Engineer: The target is a bacterial four-helix bundle protein, and the binder is a nanobody directed at a site made of helices and loop residues near the target's N-terminus.

Target sequence: MKIKRFEDIIAWQKARELNINVFSIFAQHKNYGFRDQILRASLSIMNNIAEGFERQTNKEFIQFLYISKGSAAEVRSMLYLAKDFNYISENKFNELYDRVVEITKLISGFIKSL

Starting nanobody: QWQLVESGGGLVQAGGSLRLSCTASGFAVSDENMAWYRQTAGNEREWVAFITKGGLIYYAKSVKGRFTISRDNAKNTVYLQMNSLKPEDTAVYYCATKRNVYVASSVDHWGQGTPVTVSS

Co-folded model of the target and the binder:
């Protein structure tokens, strides 16, 4: 199956939506260390899908998709601290957690489809 | 011959509900990845929801929480329950089979489409 552009990959679309949400919450956050790390991890989900797509082989693409999946786990890990420190509400934690889990599942399914 | 026939479209006021049906012939809906797409005037078809062979379900952001995809294997039919409809949901809705549900453009077969108009 030939994929014409990375924008058609559902995991990329969902990762973009996550990034919009994460940016709206954390871009003005006063804890620079936490902000910079969660923003970088969130962007890495989206950008590794795009970068892997532009590589020459499906093997290379899959390597980048696993890196993307690891970045999703990093965001999920940091969300617990965001909740513990009251940077986000319990409701916002649950929403973001579910989005990250959905993205992780979409990446895993996409890897198996290649 | 594989065929997909959509029904249930029509005119509805904002806030209302419609249930779209997609009846398949030539294959079992339980054996395929199934999806709903929609097309607004002047735009490309966009995915709305899909259900994998294994029963995993995913929605586009614009419809999540309002729309529900389901399958009735006995009737060989896929449904799209559309609640809390908005004028932005106005489109022709298409049922589709997909080779790869993880890629928006990966459609094997299209239905004929059923128009939905949501008035404000």
């Amino acid at each position: 199956m030939k994929i014409k552009r990375f924008e058609d990959i559902i995991a990329w679309q969902k990762a973009r939506e996550l990034n919009i949400n994460v940016f709206s919450i954390f871009a003005q956050h006063k804890n620079y260390g936490f902000r910079d790390q969660i923003l970088r991890a969130s962007l890495s989900i989206m950008n590794n899908i795009a970068e892997g797509f532009e590589r020459q082989t499906n093997k290379e693409f899959i390597q980048f998709l696993y890196i993307s999946k690891g970045s999703a786990a990093e965001v999920r890990s940091m969300l617990y601290l965001a909740k513990d420190f009251n940077y986000i509400s319990e409701n916002k934690f649950n929403e973001l957690y579910d989005r990250v889990v959905e993205i992780t599942k979409l990446i895993s399914g996409f890897i198996k489809s290649l | 011959q594989w065929q997909l026939v959509e029904s249930g479209g029509g005119l509805v006021q904002a806030g209302g509900s419609l249930r779209l049906s997609c009846t398949a012939s030539g294959f079992a809906v339980s054996d395929e990845n199934m999806a709903w797409y929609r097309q607004t005037a002047g735009n490309e078809r966009e995915w709305v929801a899909f259900i994998t062979k294994g029963g995993l379900i995913y929605y586009a952001k614009s419809v999540k929480g309002r729309f529900t995809i389901s399958r009735d294997n006995a009737k060989n039919t896929v449904y799209l329950q559309m609640n809390s409809l908005k004028p932005e949901d106005t489109a022709v809705y298409y049922c589709a089979t997909k080779r790869n549900v993880y890629v928006a453009s990966s459609v094997d077969h299209w239905g004929q489409g059923t128009p939905v108009t949501v008035s404000s």

How do they meet?

Analyst: Numbering sequentially along each chain, the binder's CDR3 lies against target I3, D8, I10 and the helix from L106 to S113. Binder W47, F50, Y58, Y59, K61 and K64 together meet target I10, Q13, K14, E17, E102 and L106. All structures and binding effects here are model predictions, so experiments might show otherwise.

Engineer: If S105Q were adopted in the binder, would it be worth keeping?

Analyst: No, predicted binding declines. In CDR3, S105 hydrogen-bonds to target D8, whereas glutamine only rests against it. The longer side chain may fit this spot less well.

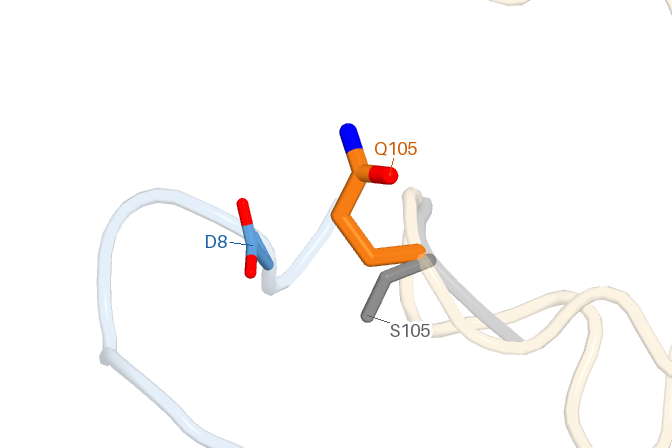
S105Q beside target D8, with the old side chain gray, the new one orange and target residues blue. Only one of the repeated predictions is pictured each time, with dashes for its possible hydrogen bonds; only those that persist from model to model count as bonds in the text.

Engineer: Is binding impaired by A104Y?

Analyst: Yes, severely, in the prediction. Binder A104, in CDR3, sits against target D8, and their backbones share a hydrogen bond. Tyrosine leaves no reliable pose, suggesting that a ring cannot fit where the chains run so close.

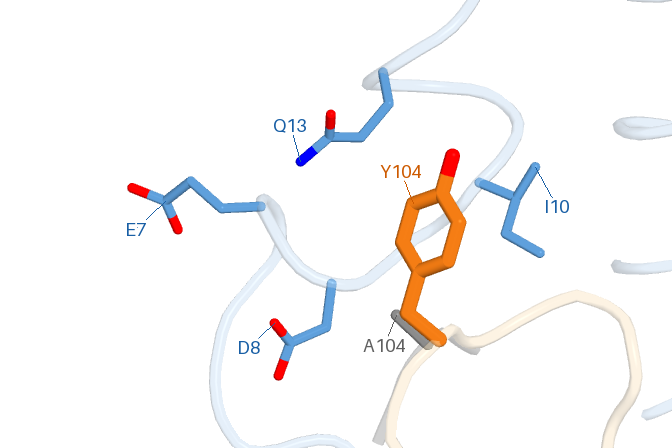
A104Y with target E7, D8, I10 and Q13.

Engineer: With S106R, is binding tightened or loosened?

Analyst: Greatly loosened, by the look of the model. This CDR3 serine only grazes target M1, and the arginine candidate cannot be placed with confidence. A positive charge may be unwelcome near the target's lysine-rich N-terminus.

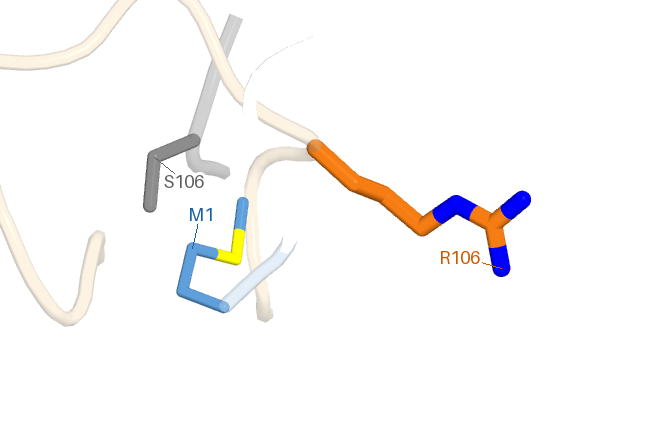
S106R laid onto the parent's pose, beside target M1.

Engineer: Does N100Y weaken or strengthen the binder's grip?

Analyst: It weakens the predicted grip sharply. In CDR3, N100 hydrogen-bonds to target S113, while tyrosine yields no dependable complex. A compact amide probably reaches that hydroxyl in a way a bulky ring cannot.

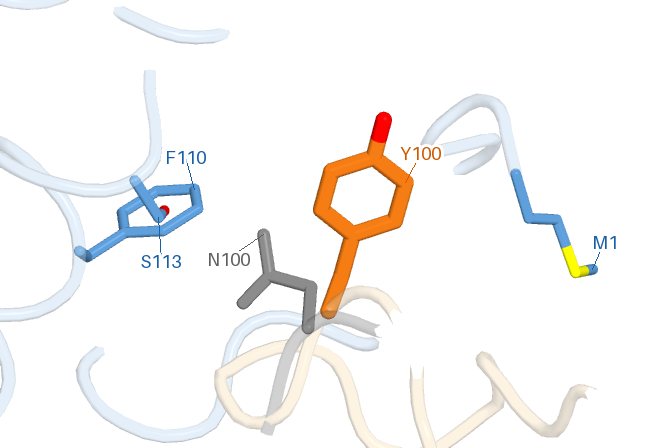
N100Y with target M1, F110 and S113.

Engineer: Does Y102N cost us anything in binding?

Analyst: Yes, much of the predicted binding is lost. Binder Y102, in CDR3, lies against target L106, G109 and F110, and its backbone hydrogen-bonds to that of target I10. With asparagine the pose is uncertain, plausibly because a small polar group cannot cover this hydrophobic patch.

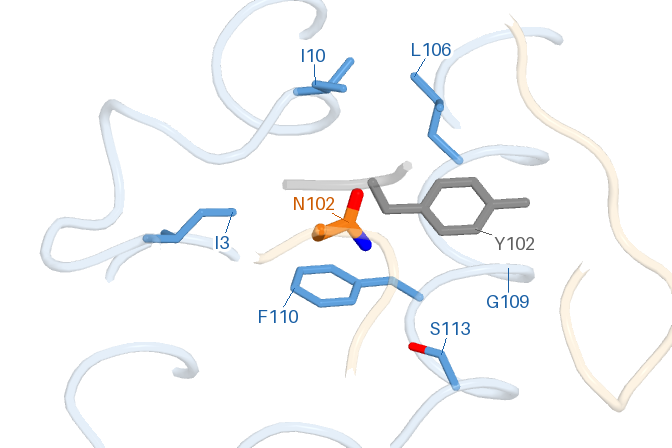
Y102N with target I10, L106, G109 and F110.

Engineer: Characterise the effect of V103H on binding.

Analyst: Very unfavourable: modelled binding suffers badly. This CDR3 valine nestles against target I3 and D8, and no convincing arrangement emerges with histidine. Its larger, more polar ring may be a poor partner for the isoleucine.

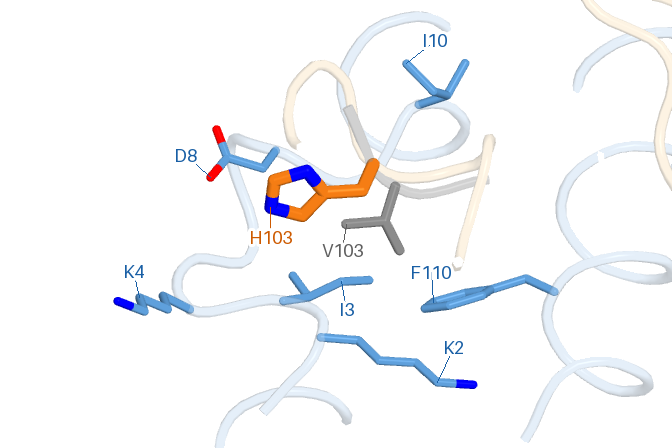
V103H with target I3, D8, I10 and F110.

Engineer: Would Y102R be worth adopting?

Analyst: No, computed binding falls steeply. Tyrosine's contacts with target L106, G109 and F110 give way to an unresolved pose. Arginine is large, but its flexible, charged side chain seems a poor replacement for an aromatic face.

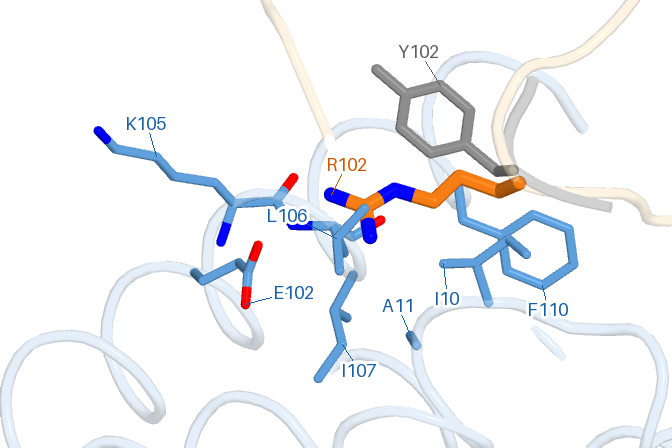
Y102R laid onto the parent's pose, near target I10, E102, K105, L106 and F110.

Engineer: Is binding impaired by Y102S?

Analyst: Yes, it is predicted to be badly impaired. Serine offers a hydroxyl without the ring that covers the target helix, and it gives no trustworthy pose. All three substitutions here could in principle keep the backbone bond to target I10, which points to the ring as the missing feature.

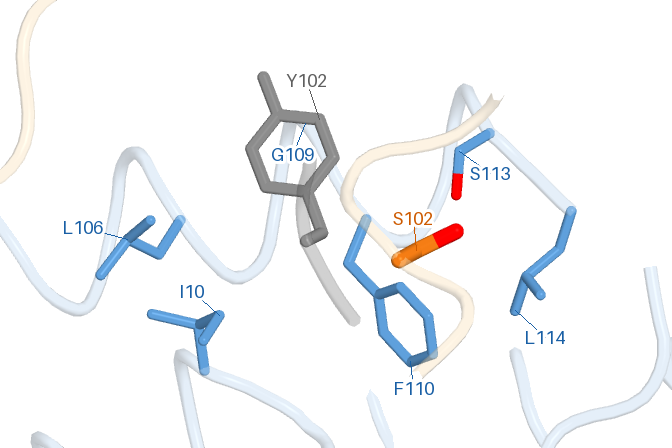
Y102S laid onto the parent's pose, near target I10, L106, G109 and F110.

Engineer: Does V101L tighten binding or loosen it?

Analyst: It loosens modelled binding considerably. Binder V101, in CDR3, merely brushes target I10, yet leucine leaves the complex ill-defined. The contacts don't explain this; an effect on loop shape is possible.

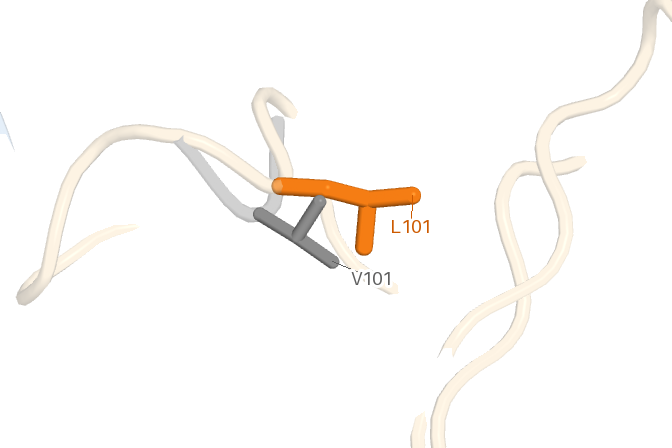
V101L, with no target residue close enough to draw.

Engineer: Could you tell me whether A104N weakens or strengthens the grip?

Analyst: It is expected to weaken it greatly. Alanine pairs backbone to backbone with target D8, while the asparagine candidate has no settled placement. Even a modest increase in size may be too much.

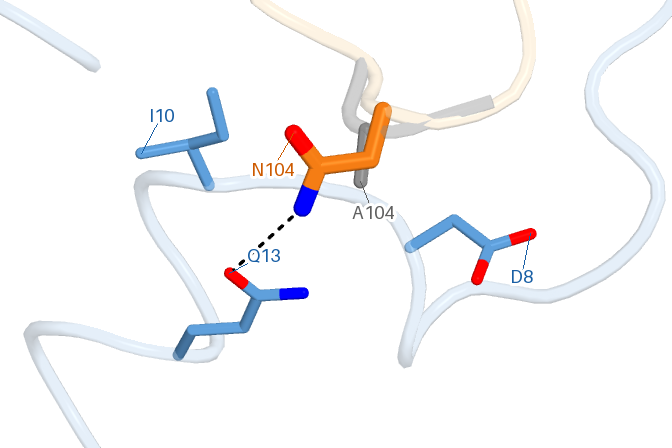
A104N with target D8, I10 and Q13.

Engineer: Is there any binding cost to A104R?

Analyst: Yes, a heavy predicted cost. Arginine might seem a natural partner for target E7 or D8, but no credible pose replaces alanine's close fit against D8. Three chemically different substitutions now fare alike, suggesting that space is the constraint.

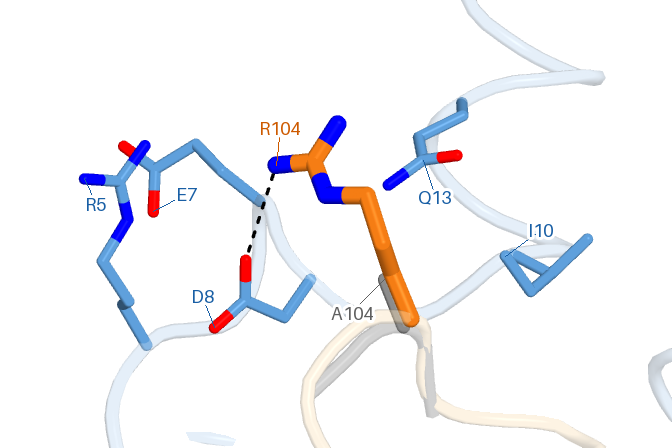
A104R with target R5, E7, D8, I10 and Q13.

Engineer: How would you characterise V101I?

Analyst: Strongly unfavourable for computed binding. Isoleucine adds just one carbon, yet valine's light touch on target I10 gives way to an uncertain pose. So faint a contact hardly explains the loss, and I again suspect loop conformation.

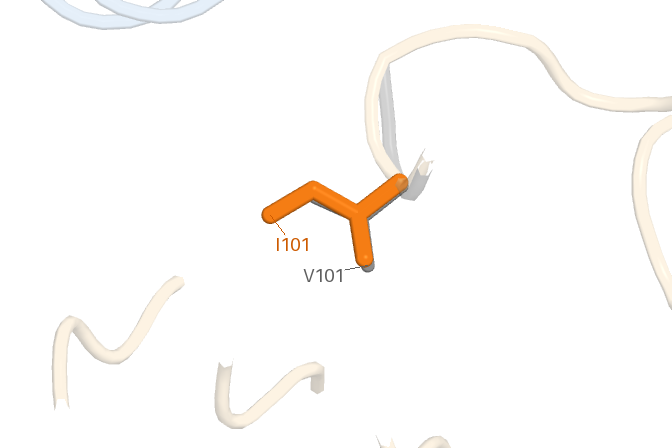
V101I, with no target residue within drawing range.

Engineer: If we adopted S106M, would it be worth keeping?

Analyst: Yes, predicted binding improves, and this candidate becomes the parent sequence. Where serine scarcely reaches target M1, methionine packs against it. A flexible, nonpolar side chain plausibly suits another methionine.

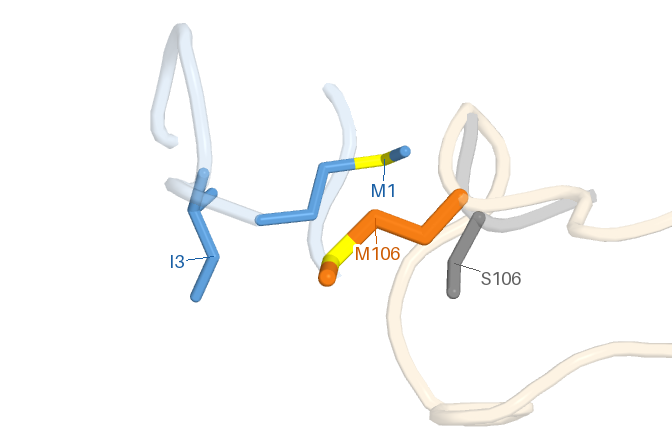
S106M with target M1 and I3.

Engineer: Does S105T impair binding?

Analyst: No, modelled binding is about the same, so the parent sequence keeps serine. Serine both touches and hydrogen-bonds to target D8, while threonine keeps only the touch. That bond therefore looks dispensable, and glutamine's setback may owe more to its length.

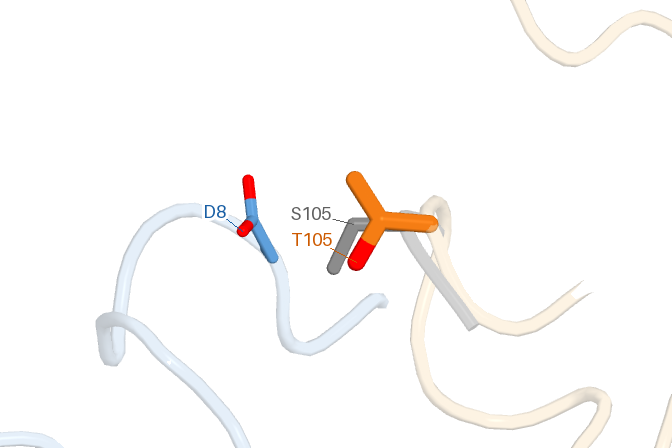
S105T beside target D8.

Engineer: With M106Y, is binding tightened or loosened?

Analyst: Loosened, going by the prediction, so methionine stays. Binder M106 contacts target M1, whereas tyrosine spreads across M1, K2 and I3 and hydrogen-bonds to the K2 backbone. These added contacts don't account for the decline, and they show that touching more of the target need not help.

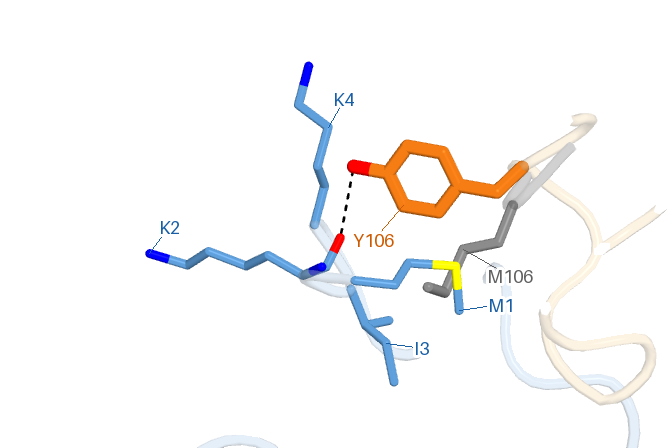
M106Y with target M1, K2, I3 and K4.

Engineer: Would L56D weaken or strengthen the grip?

Analyst: It strengthens the predicted grip and joins S106M in the parent sequence. Neither leucine nor aspartate at this CDR2 position makes a lasting target contact, though binder M106 now also touches target I3. Aspartate may benefit from the positive charge of nearby target K105, but no steady salt bridge appears.

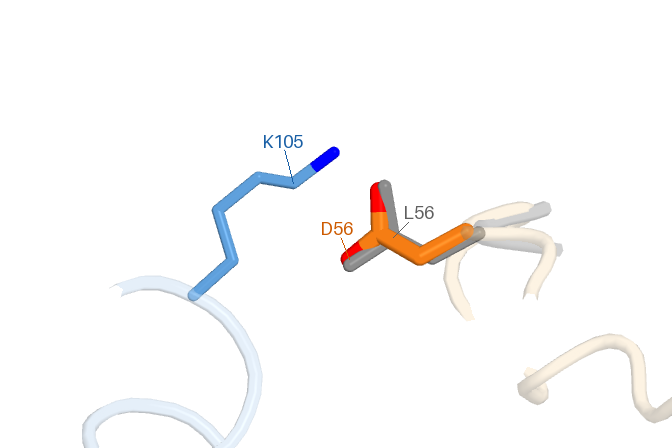
L56D near target K105.

Engineer: Does V101P cost us any binding?

Analyst: No, it gains binding in the model and enters the parent sequence. Proline, like valine, only skims target I10, so that contact offers no explanation. Its ring restricts the backbone and may hold CDR3 in a suitable shape that leucine and isoleucine disfavour.

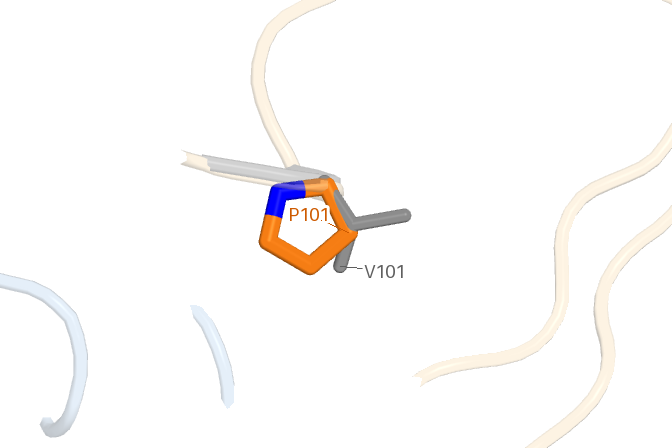
V101P, with no target residue near enough to show.

Engineer: Which candidate ranks highest overall?

Analyst: The one carrying L56D, V101P and S106M. Its predicted binding is far better than the starting nanobody's, and its interface is modelled with confidence.

Final sequence: QWQLVESGGGLVQAGGSLRLSCTASGFAVSDENMAWYRQTAGNEREWVAFITKGGDIYYAKSVKGRFTISRDNAKNTVYLQMNSLKPEDTAVYYCATKRNPYVASMVDHWGQGTPVTVSS

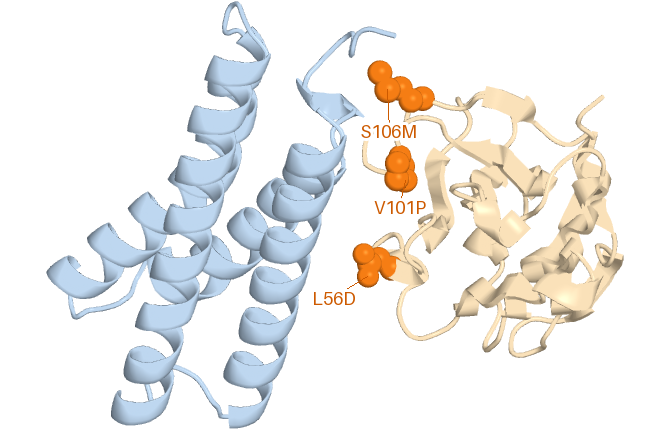
The final complex, with the target pale blue, the binder pale orange and the side chains from L56D, V101P and S106M as orange spheres.

Engineer: What does this target want from a binder?

Analyst: The predictions favour a CDR3 whose backbone pairs with target I10 and D8 through binder Y102 and A104. The binder does best with an aromatic ring at 102 over target L106, G109 and F110, a compact hydrophobic V103, a tiny A104, and N100 reaching target S113. They also favour proline at binder position 101, serine or threonine at 105, methionine at 106 against the target's first three residues, and aspartate at 56.

Outside CDR3, binder W47, F50 and Y58 supply aromatic packing, and binder K64 forms a salt bridge with target E102, though no candidate varies these. In the binder, the predictions argue against enlarging 104, removing the ring at 102, putting rings at 100 or 103, and using leucine or isoleucine at 101, glutamine at 105, or arginine or tyrosine at 106.